Q: How does a nanobody grip a surface where greasy side chains, on a helix and a neighbouring strand, lie among charged ones? That is the problem at this site on an antibiotic biosynthesis monooxygenase from Zymomonas.

The target is: MPNKKEYKTVVAVIHALPQYDDEVEKGLSDLAIQVRAEPGNVTFMPYRNVSESHSYIVYEIYQNETAFLQHVNAHYTRAFNKMLETAAKGGKSQVLEVSDIL

The starting nanobody is: EVQLVESGGGLVQPGGSLRLSCAASGFTFSKYSLSWVRQAPGKGLEWIGRITSGGKTKYNPSLESLVTISRDNSKNTLYLQMNSLRAEDTATYYCARFDGSDGSGWSPAMFYWGQGTTVTVSS

Structure prediction before any mutation:
């Protein structure tokens, strides 16, 4: 069994600018394919926030901190974040580290 | 501009010790968590550990007995003490700010790190 106490779990929120909404959605879809192929990724689930236009939420689990570090430094992750500099409010995603309560 | 500058690397014999420093500027150092990361030649990045703004540490379990992270907020400096060094600890060592928080509960998805300092463990 994987050691779940080492999991690095994060929630990312992206507020796309309205004119870039399609680009952000496509970018998240393409990113998910690459991230899910990472040996250290456990989960990468992008969602549209149905209560707020142009808002996206991504639920992510990595096996450990090293796996998350490798994800953040991957070329496709850096490219996606570069696109957000133009396409998102604040020029970036907002990321919370979370832990389960059960 | 956020800047992180590592120093203190060099050649050390197996079993030796080394303290690395990271000088920070361009942000309120005392408000952020800071991390150490390394990359051995031809290998991927490896997380070493982090220290929060309040001084609480967390380490990669595989390295926990070999390393100690500390900070001096009055000098805007992060430290990595390494002991009982082995050949596999040969790497470029980086300090990084990627879990930074100002206490709001939201962290930017920004990742800043320096140019690194190289440690070579060889007899």
């Amino acid at each position: 069994m994987p050691n779940k106490k080492e999991y690095k779990t994060v929630v990312a929120v992206i507020h796309a600018l309205p004119q870039y909404d399609d680009e952000v959605e496509k970018g998240l879809s393409d990113l998910a394919i690459q991230v899910r192929a990472e040996p250290g990724n456990v989960t990468f689930m992008p969602y549209r926030n149905v209560s707020e236009s142009h808002s996206y939420i991504v639920y992510e689990i990595y096996q450990n901190e090293t796996a998350f570090l490798q994800h953040v430094n991957a070329h496709y992750t850096r490219a996606f974040n570069k696109m957000l500099e133009t396409a998102a409010k604040g020029g970036k995603s907002q990321v919370l580290e979370v832990s389960d309560i059960l | 501009e956020v800047q992180l500058v590592e120093s203190g690397g060099g050649l050390v014999q197996p079993g030796g010790s080394l303290r690395l420093s990271c000088a920070a500027s361009g942000f309120t150092f005392s408000k952020y968590s800071l991390s150490w990361v390394r990359q051995a030649p031809g290998k991927g990045l490896e997380w070493i550990g982090r220290i929060t703004s309040g001084g609480k540490t967390k380490y990669n379990p595989s390295l926990e007995s070999l390393v100690t992270i500390s900070r001096d907020n009055s000098k805007n400096t992060l430290y990595l003490q390494m002991n009982s060094l082995r050949a596999e600890d040969t790497a470029t060592y980086y300090c990084a700010r990627f879990d930074g928080s100002d206490g709001s509960g939201w962290s930017p998805a920004m990742f800043y790190w320096g140019q690194g300092t190289t440690v070579t463990v060889s007899s």

A: It has to cover the hydrophobic groups without leaving buried polar groups unpaired. All structures and binding outcomes here are computed, not measured. Numbering is sequential along each chain, not an antibody scheme.

Initially, binder framework residues V37, L45 and W113, with F111 of CDR3, gather around target L69. Binder K58 pairs with target E65, while CDR3 reaches target K92 through L96. This design is our reference until a mutant improves on it.

Q: Summarise what W106V with A109F does to binding.

A: Predicted binding is unaltered. In CDR3, the small valine gives up tryptophan's close contact with target Q94 and L96, while position 109 trades target V95 for N81. A loss and a gain may cancel.

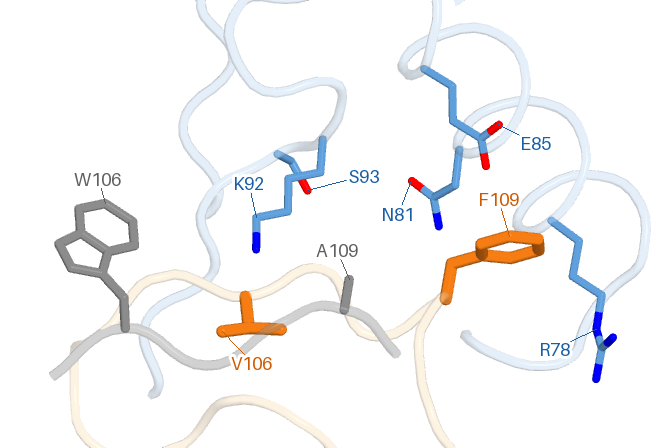
W106V and A109F near target N81, K92 and S93, with old side chains gray, new ones orange and target residues blue. Here and below, any dashes link polar atoms that lie close in one sampled model; the text goes by what most predictions agree on, which may be fewer bonds.

Q: Does F98L with S107T improve binding?

A: No, it is predicted to be roughly neutral. Neither residue at CDR3 position 98 holds a steady contact. Threonine 107 rests against target K92 and S93, where serine only grazed Q94 and V95, with no evident benefit.

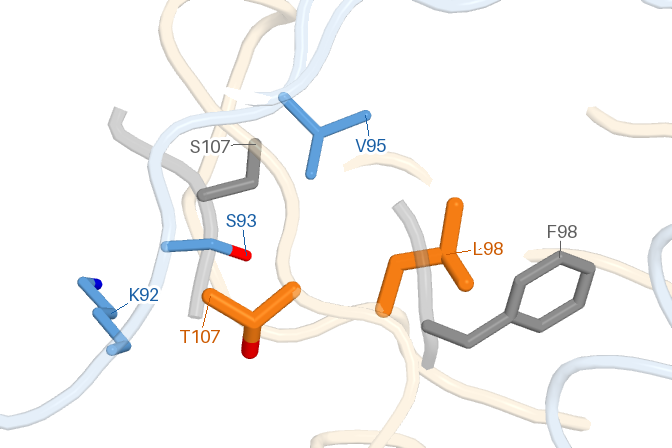
F98L and S107T, shown with target K92, S93 and V95.

Q: I'm tempted to drop L34M with A109G. Would I miss a better binder?

A: No, it is expected to bind about the same. CDR1 position 34 stays off the target. Removing the methyl at 109 exchanges contact with target V95 for a brush with V72, so that methyl seems dispensable here.

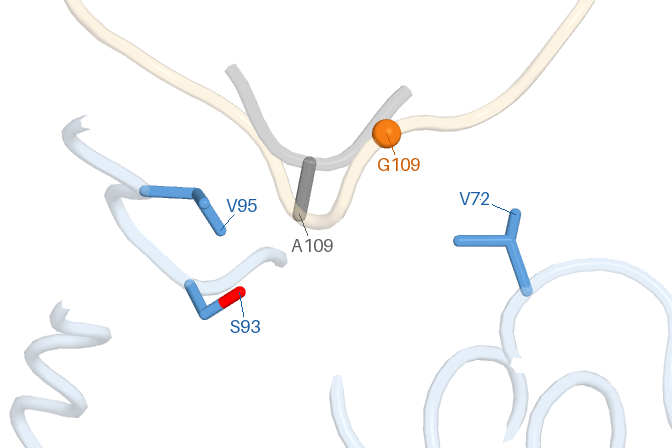
A109G, shown with target V72, S93 and V95.

Q: Assess whether G54D with W106F damages binding.

A: It doesn't; modelled binding is stable. CDR2 position 54 has no lasting partner either way. Position 106 loses its packing against target Q94 and L96 but gains backbone hydrogen bonds with S93, which may compensate.

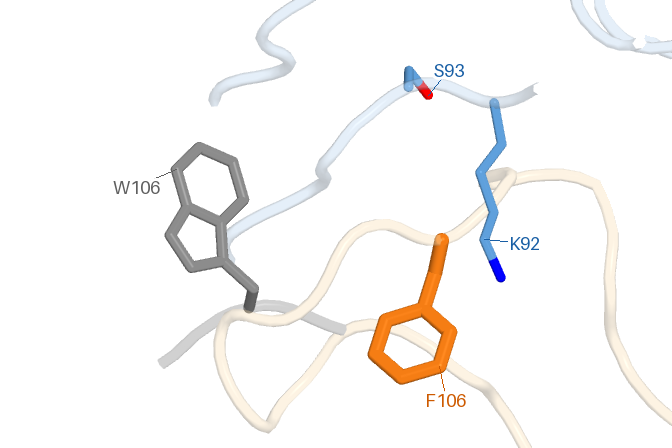
W106F, shown with target K92 and S93.

Q: Gain, loss or no change from W106F with S107L?

A: No change is predicted. This time phenylalanine keeps tryptophan's partners. Leucine 107 lies against target F68 and V95 and bonds to the V95 backbone. The contacts don't explain why this brings no gain.

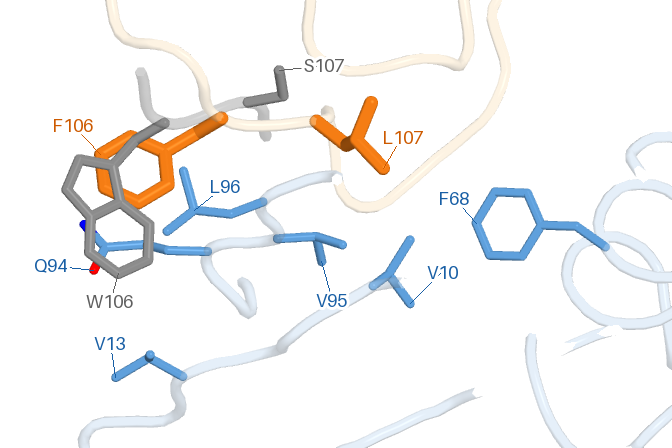
W106F and S107L, shown with target F68, Q94, V95 and L96.

Q: Is the mutant with S107N and A109G a stronger binder?

A: No, it is computed to bind about as well. Asparagine 107 settles against target K92, while glycine 109 lets go of target V95. The starting design remains the reference.

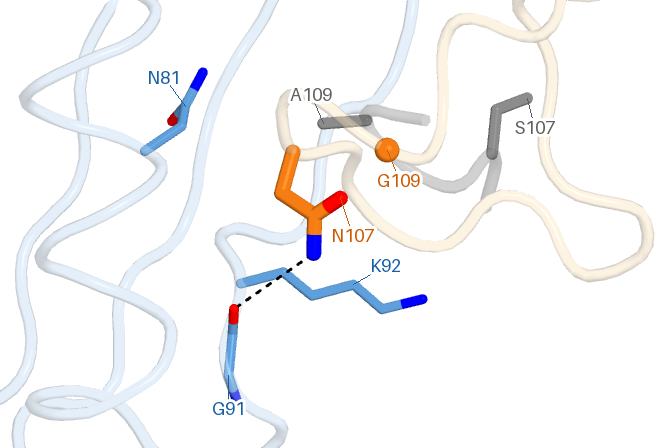
S107N and A109G, shown with target N81, G91 and K92.

Q: Sum up the effect of T52S, G100N and G105Y.

A: Predicted binding is enhanced, and this becomes the reference. Positions 52 in CDR2 and 100 in CDR3 make no steady contact before or after. Tyrosine 105 only skims target S93 and Q94, as glycine skimmed L96. Elsewhere, binder R50 gains a salt bridge to target E65, and binder P108 meets target V72. Replacing two flexible glycines may reshape CDR3, but no single mutation can be credited.

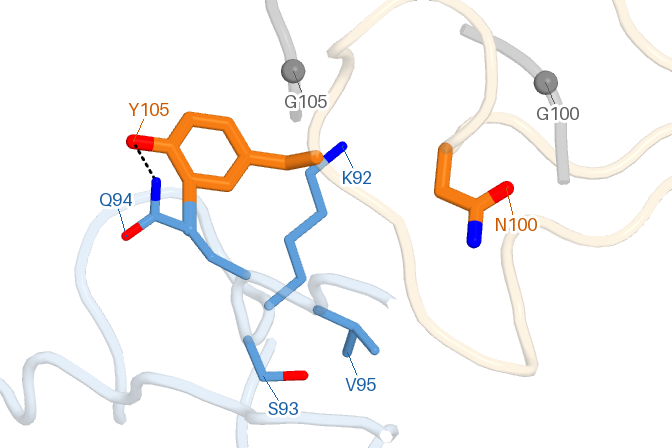
G100N and G105Y, shown with target K92, S93, Q94 and V95.

Q: Does adding N100I and M110D improve binding?

A: Yes, in the prediction, and both carry forward. Isoleucine 100 reaches target V95 and E97, where asparagine had no partner. Further along CDR3, aspartate 110 turns methionine's simple contact with target K92 into a salt bridge. Either match, branched hydrocarbon to valine or acid to lysine, could contribute.

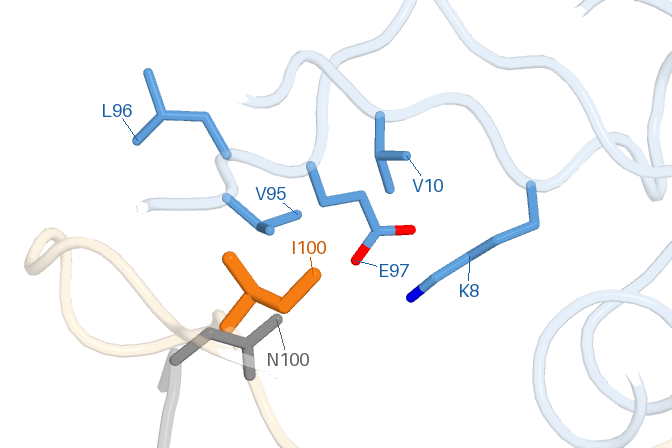
N100I, shown with target V10, V95, L96 and E97.

Q: Would skipping T57A with F98Y mean missing a better binder?

A: Yes, keep it; it is predicted to bind better and becomes the reference. CDR2 position 57 stays out of contact. Phenylalanine 98 by now touches target L69; tyrosine keeps that, adds F68 and E65, and hydrogen-bonds to E65. A ring tipped with a hydroxyl plausibly suits this acid-edged hydrophobic patch, though T57A could contribute indirectly.

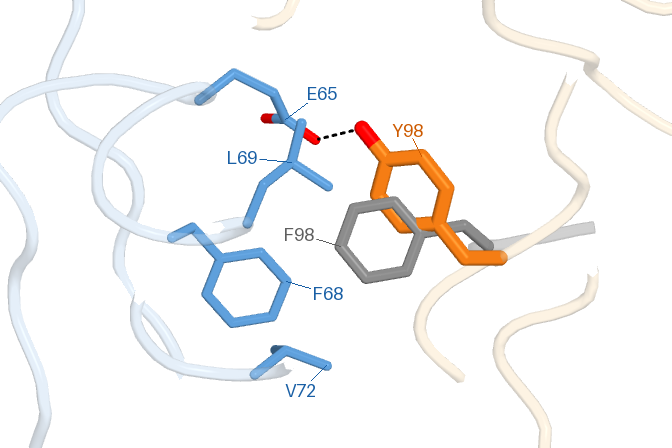
F98Y, shown with target E65, F68, L69 and V72.

Q: Assess whether S101M with W106Q harms binding.

A: It does; predicted binding suffers badly. In the current reference, W106 covers target V72 and V95 and bonds to the S93 backbone. Glutamine makes only a backbone bond to target V95, and methionine 101 loses serine's faint touch on target L96 and E97. Binder W47 and P108 also lose contacts. Uncovering the valines may be part of the cost.

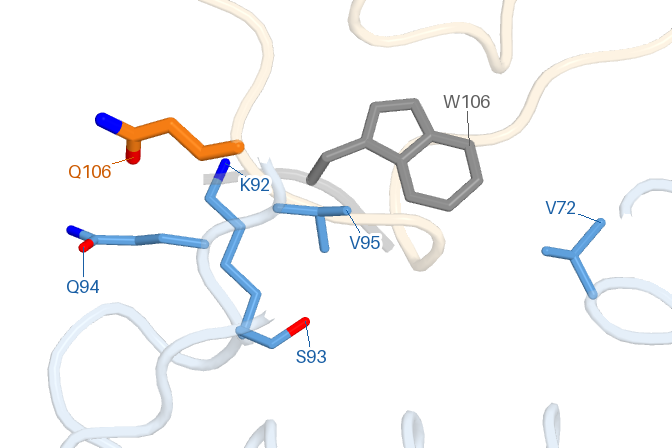
W106Q, shown with target V72, S93 and V95.

Q: Gain, loss or no change from R50K with Y98H?

A: A large predicted loss. In CDR2, lysine 50 pairs with target E97 instead of E65, still near the like charge of target K8. Histidine 98 keeps none of tyrosine's contacts, and binder I100 leaves target F68 and V95. Target E65 thus loses both the arginine and the tyrosine, so blame can't be divided.

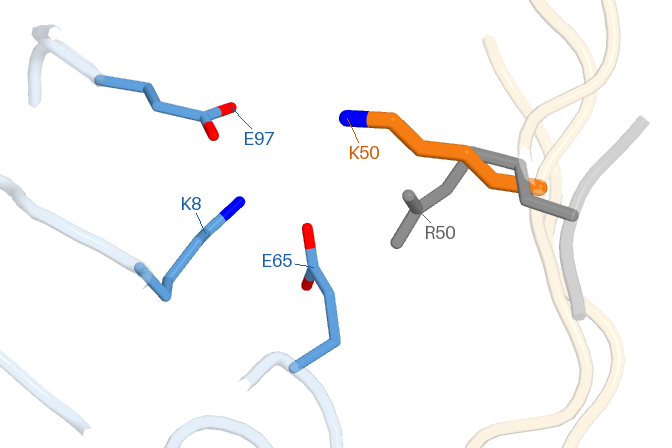
R50K, shown with target K8, E65 and E97.

Q: Is the mutant with W106N and F111L stronger?

A: No, it is modelled as far weaker. Asparagine 106 merely grazes target Q94, giving up tryptophan's valine contacts and backbone bond. Position 111 shifts from target L69 to V72. Neighbouring CDR3 contacts rearrange too, suggesting that one or both rings help seat the loop.

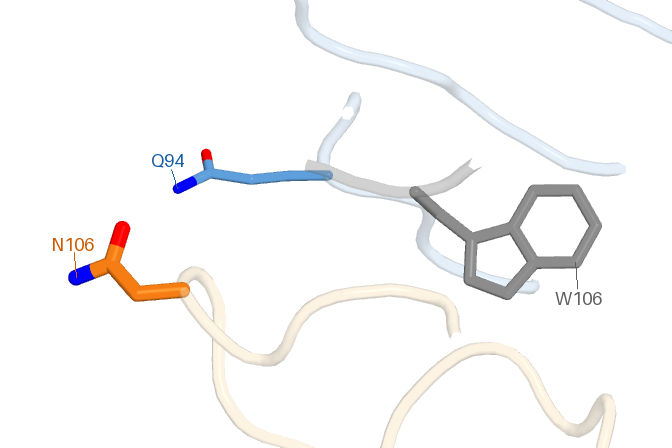
W106N, shown with target Q94.

Q: Summarise the consequence of D102R, S107T and F111L.

A: Sharply reduced predicted binding. In CDR3, arginine 102 loses aspartate's light touch on target V95 and L96. Position 107 leaves target N81 and K92, and 111 leaves target L69, both keeping only glancing contacts. F111L is again part of a heavy loss, but never appears alone.

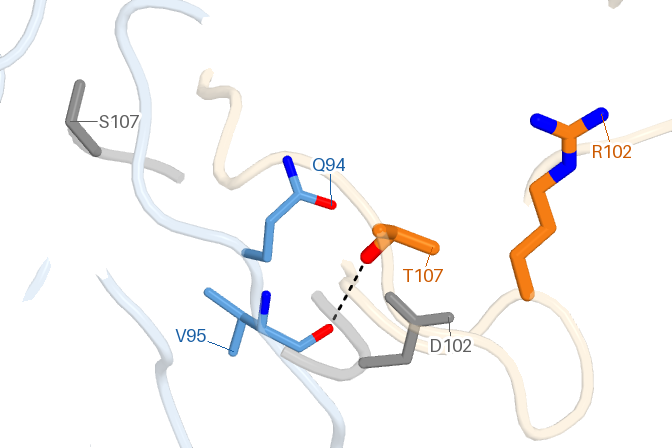
D102R and S107T, shown with target Q94 and V95.

Q: Does Y98I with S107T improve binding?

A: No, it makes computed binding much worse. Isoleucine lacks tyrosine's reach and hydroxyl, and loses target E65, F68 and L69. Threonine 107 keeps target K92 but not N81. Binder L45 and W113 replace W47 against target L69, apparently without making up the difference.

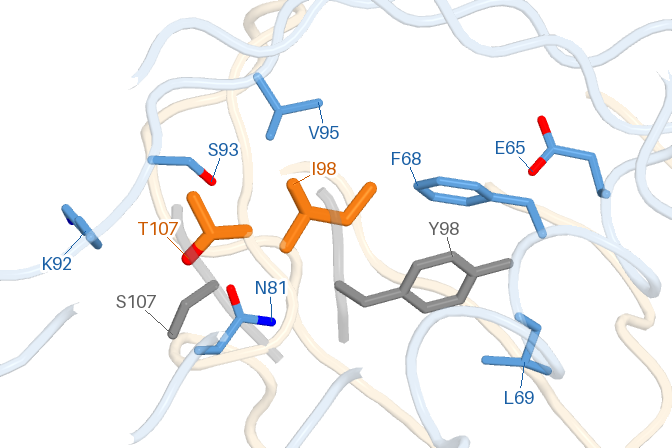
Y98I and S107T, shown with target E65, F68, L69, N81 and K92.

Q: If I drop Y98R with G103R, do I miss a better binder?

A: No, drop it; predicted binding declines steeply. Arginine 98 abandons the target helix for a salt bridge with E97, close to the target's positive K8. Arginine 103 loses glycine's backbone bond to target V95, perhaps because the loop needs glycine's flexibility there. Binder I100 and W106 also shed hydrophobic contacts.

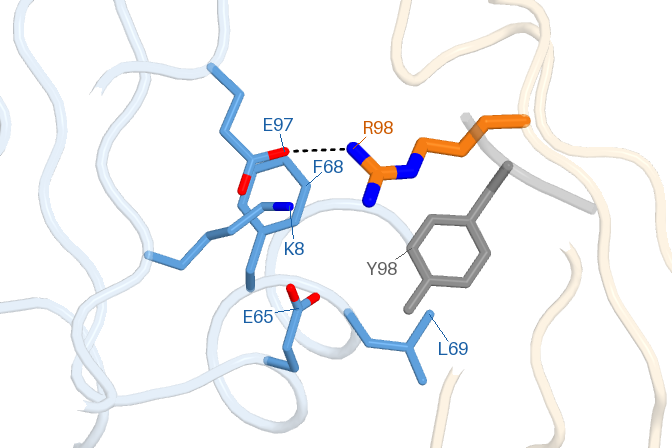
Y98R, shown with target K8, E65, F68, L69 and E97.

Q: Assess whether Y105G with W106Y damages binding.

A: It does; binding is expected to suffer. The reference's Y105 lies across target K89, G90, K92 and Q94, whereas glycine just brushes V95 and L96. Tyrosine 106 bonds to the backbone of target V95 instead of S93 and lacks tryptophan's packing. Losing either broad contact could explain it.

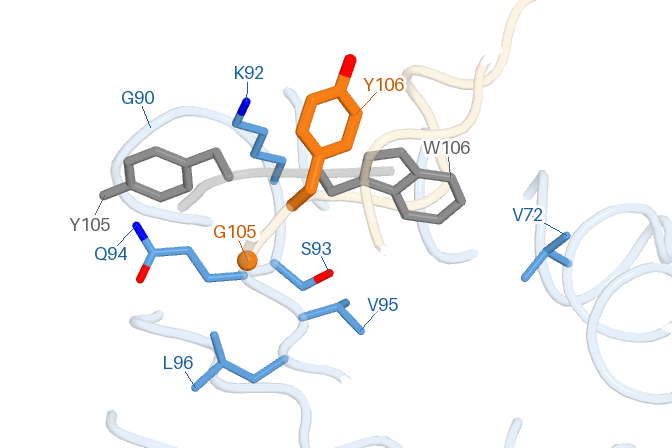
Y105G and W106Y, shown with target V72, G90, K92, Q94 and V95.

Q: Gain, loss or no change from Y98F with I100G?

A: A large computed loss. Without the hydroxyl, position 98 retains only target L69, and glycine 100 has no side chain to cover target F68 and V95. Binder L45 and W113 take over from W47 and F111 at target L69. Both mutations withdraw from target F68, which may compound the harm.

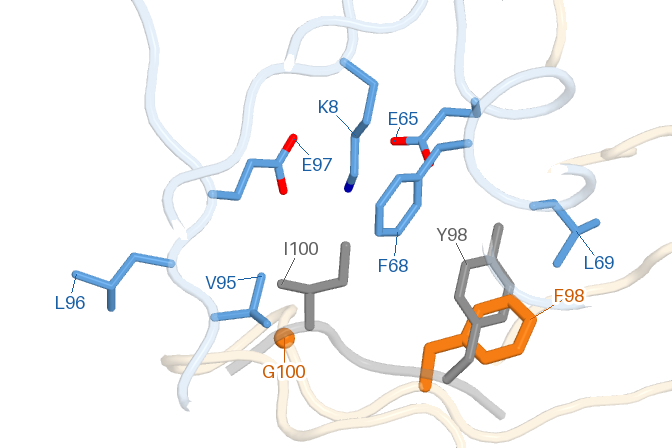
Y98F and I100G, shown with target E65, F68, L69 and V95.

Q: Which design comes out best overall?

A: The one carrying T52S, T57A, F98Y, G100I, G105Y and M110D. It is predicted to bind far better than the start, with a confidently modelled interface.

Its sequence is: EVQLVESGGGLVQPGGSLRLSCAASGFTFSKYSLSWVRQAPGKGLEWIGRISSGGKAKYNPSLESLVTISRDNSKNTLYLQMNSLRAEDTATYYCARYDISDGSYWSPADFYWGQGTTVTVSS

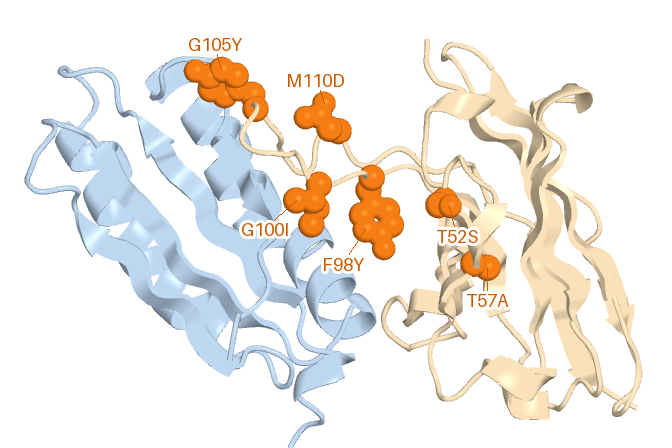
The whole final complex, with the target pale blue, the binder pale orange and side chains that differ from the start as orange spheres.

Q: What does this target want from a binder?

A: The predictions favor hydrophobic cover with polar partners at its edges, although mutations always come in groups, so individual roles are inferred. On the helix, they favor a hydroxyl-bearing ring at binder 98, spanning target E65, F68 and L69, with binder R50 also pairing with E65. Binder V37, W47 and F111 surround target L69.

Between helix and strand, they favor a branched hydrophobe at binder 100 and tryptophan at 106, while the backbones of binder G103, S104 and W106 bond to target V95 and S93. Around target K92, they favor a broad ring at binder 105 and an acid at 110.

They argue against histidine, isoleucine or arginine at 98, arginine at 102 or 103, and shrinking the side chains at 100, 105, 106 or 111. Tolerance also depends on context: replacing W106 is neutral in the starting design, but once it covers target V72 and V95, every mutant that replaces it is predicted to bind worse.